Interviewer: A tryptophan sits on a helix at this site, with two phenylalanines nearby. It belongs to a 4'-phosphopantetheinyl transferase superfamily protein from Undibacterium, possibly a single domain of it.

The target sequence is: MCIDNQRGMVPTLFVNGRQIHVSISHASGVSCAALSLDTKIGVDLVDLNEISAEDDLLQTAKLFLSPSIATSLAHSNRHEFRFNFGVEWAKREASLKCLGLPIIEWTQNDPCLPNDMIVEFMSIGSRYVLAQARLHV

The starting nanobody, numbered sequentially along its chain, is: QVQLQESGGGLVQAGGSLRLSCAASGTDYTFDTMGWYRQAPGKERELVAGIKILGRTNYADSVKSRFTISRDNAKNTVYLQMNSLKPEDTAVYYCAAELESLGGPVYWGQGTQVTVSS

Computed backbone of the complex, before any changes:
Amino acid sequence: MCIDNQRGMVPTLFVNGRQIHVSISHASGVSCAALSLDTKIGVDLVDLNEISAEDDLLQTAKLFLSPSIATSLAHSNRHEFRFNFGVEWAKREASLKCLGLPIIEWTQNDPCLPNDMIVEFMSIGSRYVLAQARLHV
Amino acid sequence: QVQLQESGGGLVQAGGSLRLSCAASGTDYTFDTMGWYRQAPGKERELVAGIKILGRTNYADSVKSRFTISRDNAKNTVYLQMNSLKPEDTAVYYCAAELESLGGPVYWGQGTQVTVSS
Repeated sequence: MCIDNQRGMVPTLFVNGRQIHVSISHASGVSCAALSLDTKIGVDLVDLNEISAEDDLLQTAKLFLSPSIATSLAHSNRHEFRFNFGVEWAKREASLKCLGLPIIEWTQNDPCLPNDMIVEFMSIGSRYVLAQARLHV
Repeated sequence: QVQLQESGGGLVQAGGSLRLSCAASGTDYTFDTMGWYRQAPGKERELVAGIKILGRTNYADSVKSRFTISRDNAKNTVYLQMNSLKPEDTAVYYCAAELESLGGPVYWGQGTQVTVSS
């Protein structure tokens, strides 16, 4: 078993010469990894306690998330905003990681758009959101 | 090519203030973490303050309550407001930026001198 972690590239795992797709994410106090034999995979863990004041988050959403998502977040009630933002952020990062990309600003030519991705999320307690993205097989 | 350009360093009397800025250029990437390190003569480089893309901050104990880090994601720029400066804050201050999601390199600025006189 070996791991090849080159600069600017997703980590790769080889078992008996076969490539296994891997994605790793860290948040304060928690780490996760996802493995796939079939397709590229991205995973992202968001610590909701790391999310700052809502005004800055709307500007961040306009920069990094699709316009429809940013608009939906702008209409979230104050009670649910931090969670809703965390979910969309985790999904965005997981999708980009699935493509081997860092966080980048959203544009109409976004690299995630031409790919048929399955993107899912779950809560871990009240503090964390975990998202996973993989290509449709 | 990624470049980090610091500004705002200089000479200041104890009790004074300085504001450092660091702008990143030469990339379409937005860094997950940006921050400031410092190195005094004869000492190892140490973290001063860090800030994540979503706004979470962390500070060295020696600068807590006196220094404030902030960032502007649209300008890919990080700032350090340094108040109540002490002679022991004298060091070369380095901007740093990281792409944690990909395990990429840490990028460093060339450093800016901060000198606090008695």

How are the designs judged?

Designer: Every structure and outcome here is computed, with nothing measured. Each step is compared with the parent sequence, the best design up to that point.

Interviewer: What happens with T30->D/I53->S/L54->H/P105->K in the nanobody?

Designer: T30 rests on target F64, I53 on F64, W89 and I103, and L54 on I51, F85 and W89. P105 grazes target R7. The result is a large predicted loss, with no reliable placement of the binder. Polar side chains probably suit this hydrophobic patch poorly, though no single replacement can be blamed.

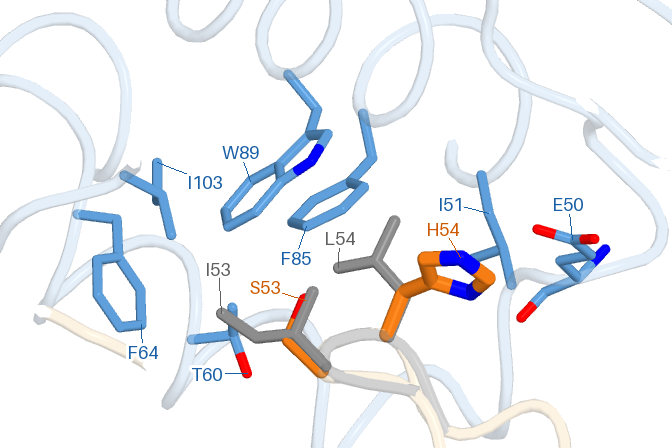
L54->H/I53->S near target F64, F85 and W89, with old side chains gray, new ones orange and target residues blue. Only one of the repeated predictions is pictured each time, with dashes for its possible hydrogen bonds; only those that persist from model to model count as bonds in the text.

Interviewer: And Y29->R/L102->I?

Designer: Both original residues touch target P102, and Y29 also reaches I104. Computed binding goes down. R29 keeps only P102, I102 lies against target H26, and binder I53 loses F64. Removing the ring at 29 may contribute.

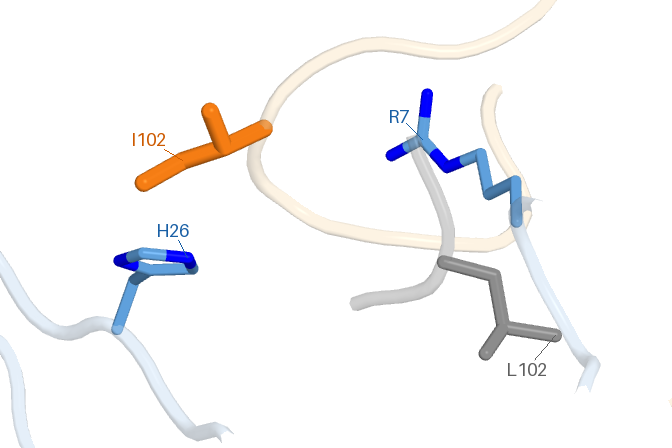
L102->I beside target R7 and H26.

Interviewer: What about D32->I/L54->K/R56->M/S101->T?

Designer: D32 sits near the like-charged target E93, L54 fills the aromatic patch, R56 leans on target E50, and S101 skims E93, K97, P102 and I103. This step is predicted to impair binding severely, and the docking becomes uncertain. A lysine charge among aromatic rings is one plausible cause.

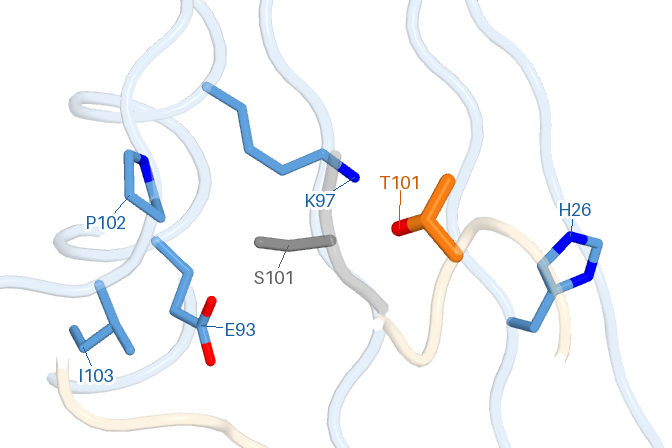
S101->T with target H26, E93, K97, P102 and I103.

Interviewer: How does T30->K/I53->M/G55->P/R56->D fare?

Designer: T30 and I53 share target F64, G55 brushes S52, and R56 meets E50. The predicted loss is large, leaving no trustworthy complex to inspect. Proline could distort CDR2, and aspartate could repel target E50.

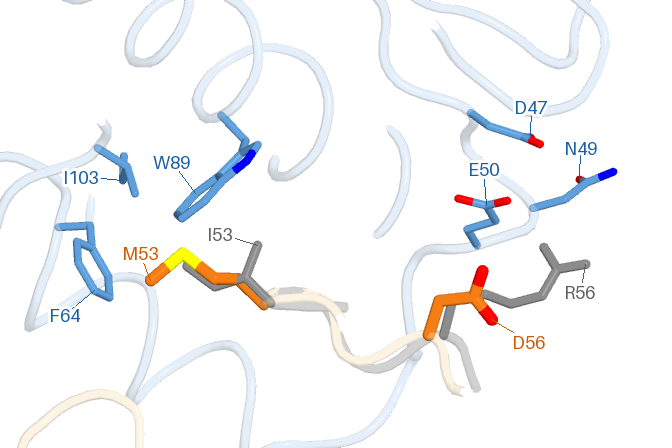
I53->M/R56->D near target E50, F64, W89 and I103.

Interviewer: Then G55->D/S101->A?

Designer: Both touch lightly, G55 at target S52 and S101 around target K97 and P102. Computed binding falls. A101 finds no lasting partner, while D55 lands near target D56, suggesting charge repulsion.

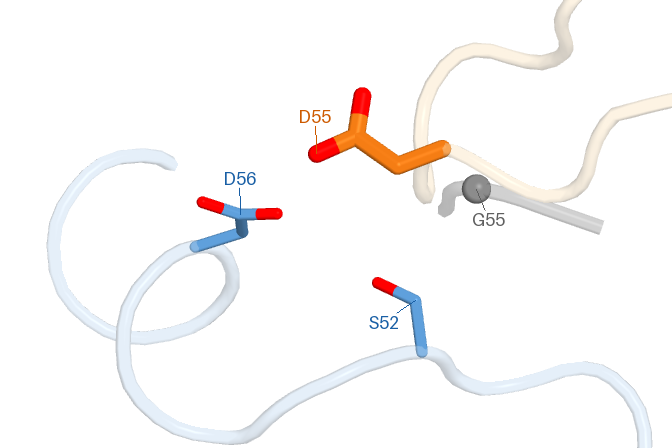
G55->D beside target S52 and D56.

Interviewer: What does I53->T do alone?

Designer: I53 spans target F64, W89 and I103, and replacing it brings a predicted loss. T53 retains only W89. Threonine is branched too, but smaller and more polar, so it probably cannot bridge that hydrophobic surface.

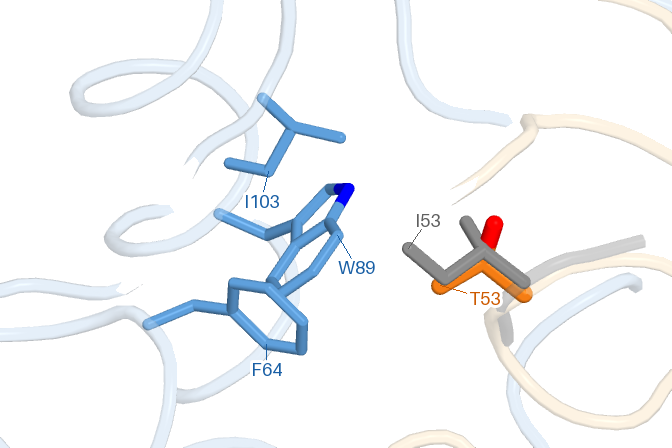
I53->T among target F64, W89 and I103.

Interviewer: And Y29->N/L99->I/S101->G/L102->T?

Designer: All four touch target P102, although L99 and S101 do so faintly. The step is predicted to impair binding. N29 stays on P102, I99 has no stable contact, G101 grazes target H26, and T102 meets R7. Binder E100 now approaches target D44 and E93, so repulsion may add to the cost of losing the ring.

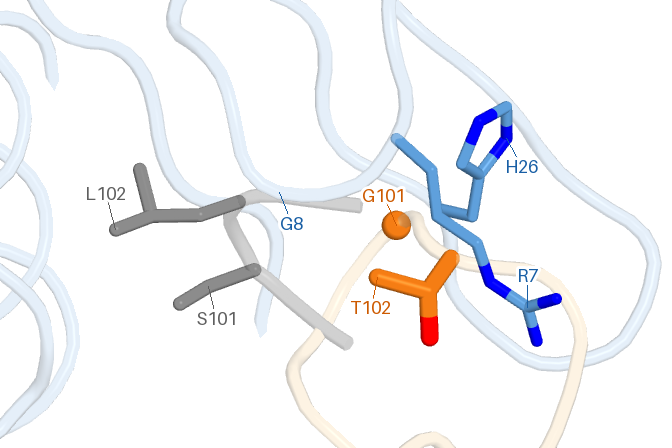
L102->T/S101->G near target R7, G8 and H26.

Interviewer: What about Y29->F/L102->Y?

Designer: Y29 covers target P102 and I104, with L102 also on P102. This is a predicted gain, and it becomes the parent sequence. F29 keeps P102, and Y102 settles against target H26. Binder S101 hydrogen-bonds to the H26 backbone, and binder N73 to target T60. Aromatic faces often sit well on proline and histidine, but the credit cannot be divided.

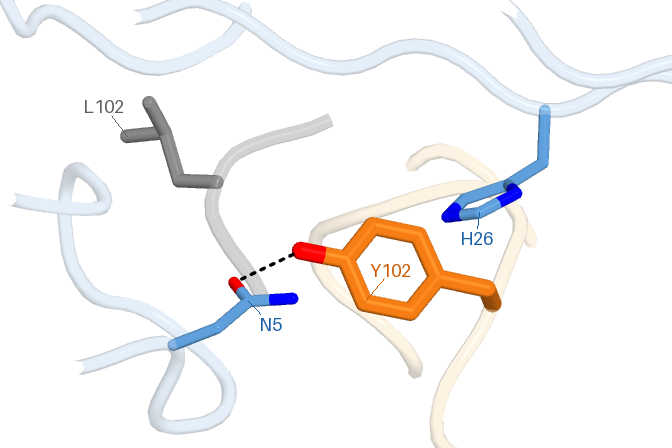
L102->Y beside target N5 and H26.

Interviewer: How does L54->W/E100->N compare?

Designer: L54 nestles against target F85 and W89 and hydrogen-bonds with S52, while E100 has no regular partner. Computed binding drops sharply. W54 touches target E50, I51 and F85 but gives up W89 and the S52 bonds, and N100 only skims target G8. Tryptophan may be too bulky, although it is not tested alone.

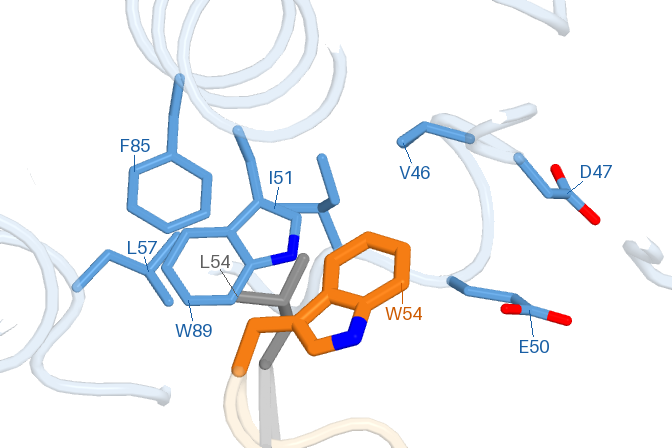
L54->W near target E50, I51, F85 and W89.

Interviewer: And F29->S?

Designer: F29 lies on target P102, and the replacement is predicted to impair binding. S29 still reaches that proline, but binder I53 loses target I103. The ring probably buries more surface and may steady neighbouring contacts.

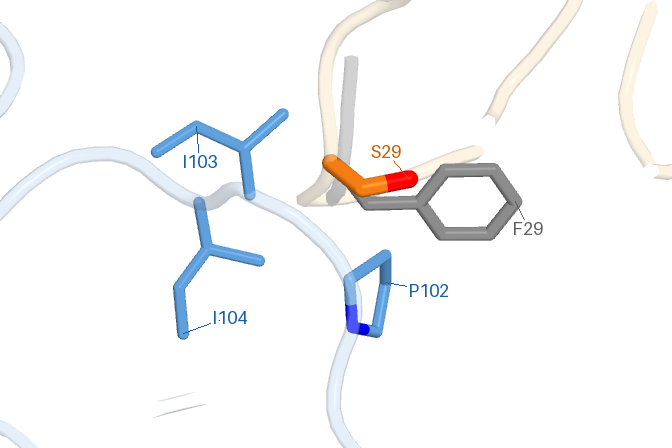
F29->S beside target P102, I103 and I104.

Interviewer: What happens with G55->Y?

Designer: G55 just brushes target E50 and S52. The predicted loss is large, and no dependable binding arrangement emerges. This position may lack room for a side chain or need glycine's backbone freedom, which would fit the aspartate and proline variants too.

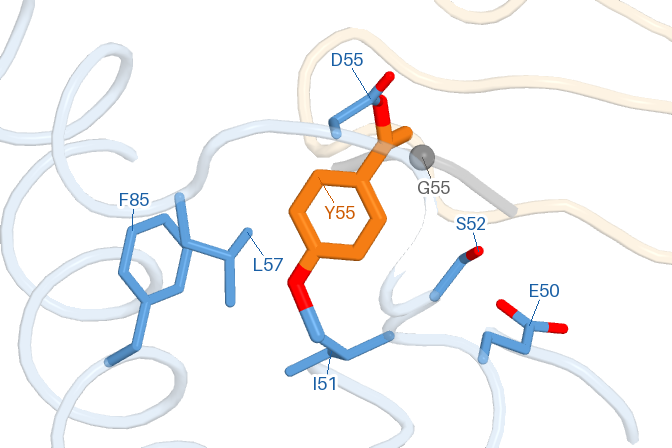
G55->Y near target E50, I51 and S52.

Interviewer: Then F31->Y/I53->A?

Designer: F31 grazes target I103, while I53 contacts it along with F64 and W89. Computed binding goes far down, with the binder's position unresolved. Alanine probably leaves a hydrophobic gap, as threonine seems to, but Y31 could also contribute.

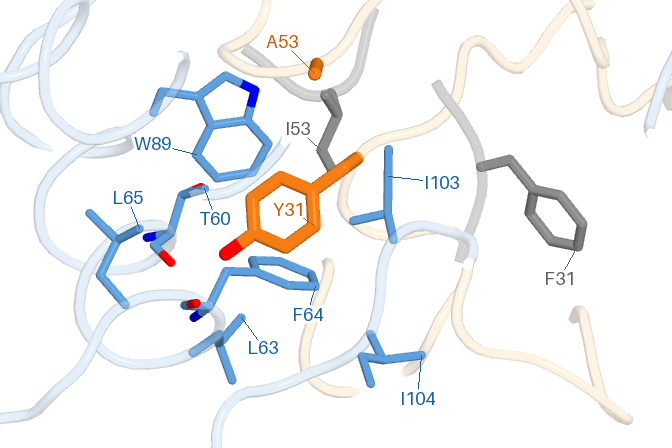
I53->A/F31->Y near target F64, W89 and I103.

Interviewer: What about T30->S?

Designer: In the parent sequence, T30 touches target F64 and I103 and shares a backbone hydrogen bond with I103. Serine is predicted to improve binding and is carried forward. It makes the same contacts, so they do not explain the gain.

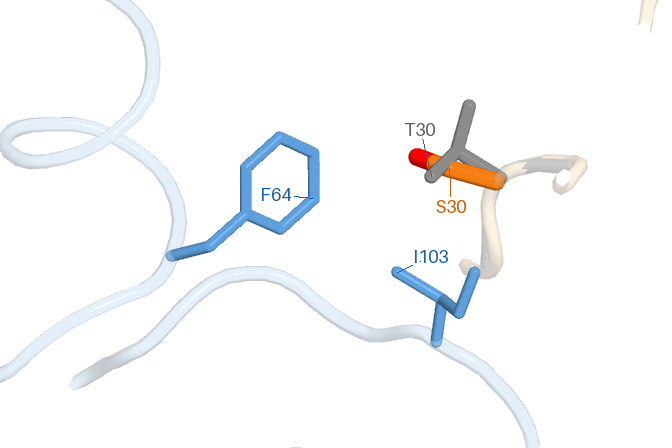
T30->S beside target F64 and I103.

Interviewer: And R56->G/L99->V/S101->V/Y102->L?

Designer: R56 rests on target E50 and bonds to its backbone, L99 has no steady partner, and S101 and Y102 engage target H26. Computed binding is about level, so the parent sequence stays. The binder shifts, with V101 on target P102, V99 grazing it, and L102 skimming Q6 and M9. G56 keeps the backbone bond, which needs no side chain. New contacts may offset lost ones.

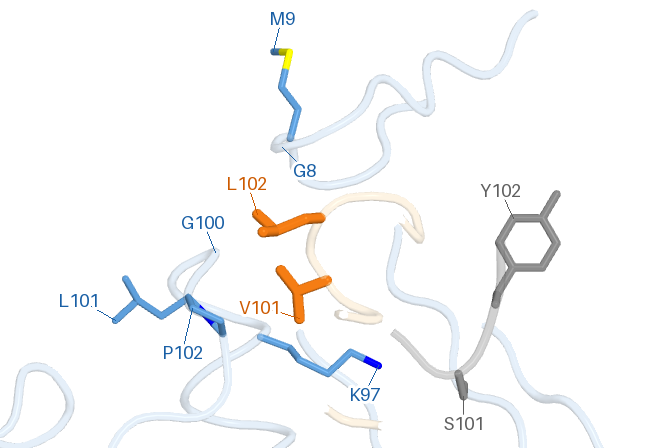
Y102->L/S101->V near target M9, K97 and P102.

Interviewer: How does L54->Y fare?

Designer: L54 contacts target F85 and W89 and bonds with S52. Predicted binding is essentially unchanged, and leucine stays. Y54 adds target E50 and I51 while holding F85, W89 and the backbone-to-backbone bond with S52. Keeping W89 and that bond may be what separates it from the tryptophan variant.

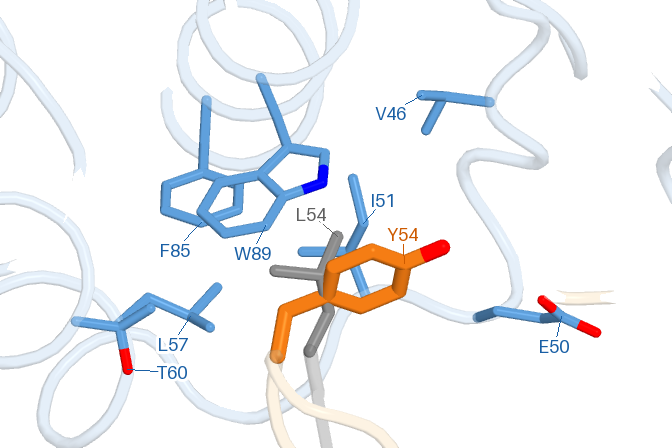
L54->Y among target E50, I51, F85 and W89.

Interviewer: And Y102->T?

Designer: Y102 leans on target H26. Computed binding hardly moves, and tyrosine is retained. T102 also reaches H26, so a ring seems unnecessary here.

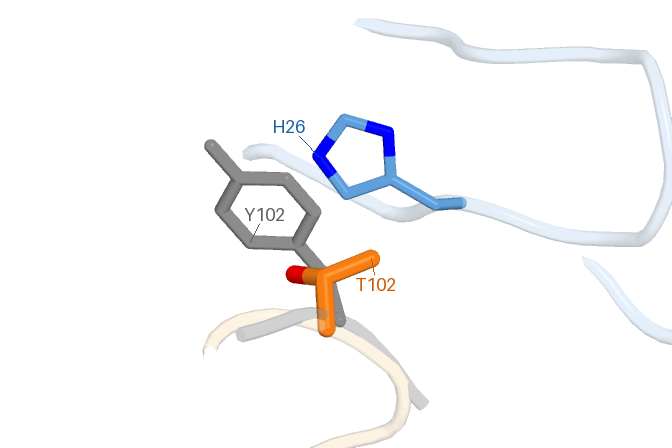
Y102->T beside target H26.

Interviewer: What does R56->G/L99->V/S101->A/P105->K do?

Designer: R56 engages target E50, S101 bonds to the backbone of target H26, and L99 and P105 lack consistent contacts. The step gives a predicted gain and becomes the parent sequence. The binder shifts so that A101 sits on target P102, V99 grazes it, and K105 meets target G8. G56 preserves its backbone bond. Binder Y102 leaves H26, while binder E100 bonds to that backbone and forms a salt bridge with target K97. This CDR3 rearrangement may explain the gain, but no replacement earns it individually.

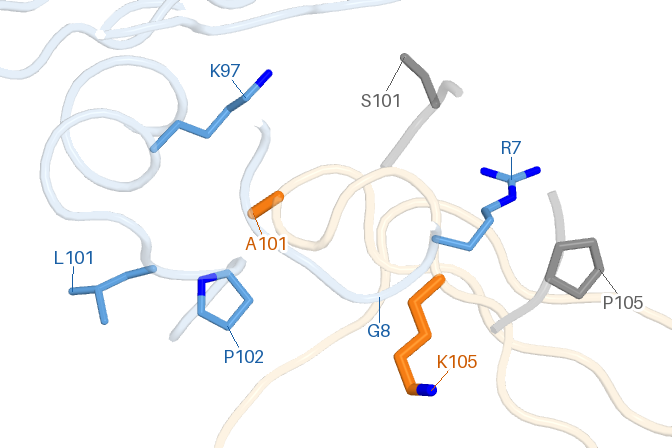
S101->A/P105->K near target G8, K97 and P102.

Interviewer: Which design is best overall?

Designer: That last one, with a confidently modelled interface and a large predicted gain over the start. It carries Y29->F/T30->S/R56->G/L99->V/S101->A/L102->Y/P105->K.

Its sequence is: QVQLQESGGGLVQAGGSLRLSCAASGTDFSFDTMGWYRQAPGKERELVAGIKILGGTNYADSVKSRFTISRDNAKNTVYLQMNSLKPEDTAVYYCAAEVEAYGGKVYWGQGTQVTVSS

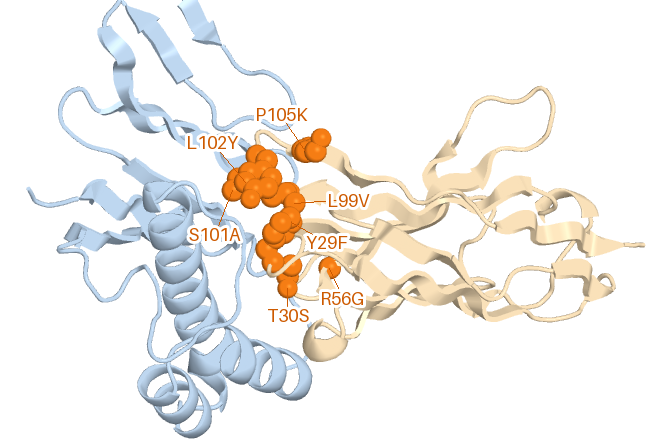
The final complex, with the target pale blue, the binder pale orange and side chains that differ from the start as orange spheres.

Interviewer: So what does this target want from a binder?

Designer: The predictions favor a hydrophobic core in CDR2, with isoleucine at 53 across target F64, W89 and I103, and leucine or tyrosine at 54 on F85 and W89. Around it, they favor glycine at 55, backbone bonds to target E50 and S52, and a salt bridge from binder K52 to E50. In CDR1, they favor an aromatic ring at 29 on target P102 and serine at 30. Binder position 102 is more tolerant, and the best CDR3 puts A101 on target P102 and E100 by target K97.

They disfavor small or polar residues at 29 and 53, a bulky side chain at 55, and probably an acid there, near target D56. Charge or tryptophan at 54 also looks risky, though that evidence comes only from combined replacements.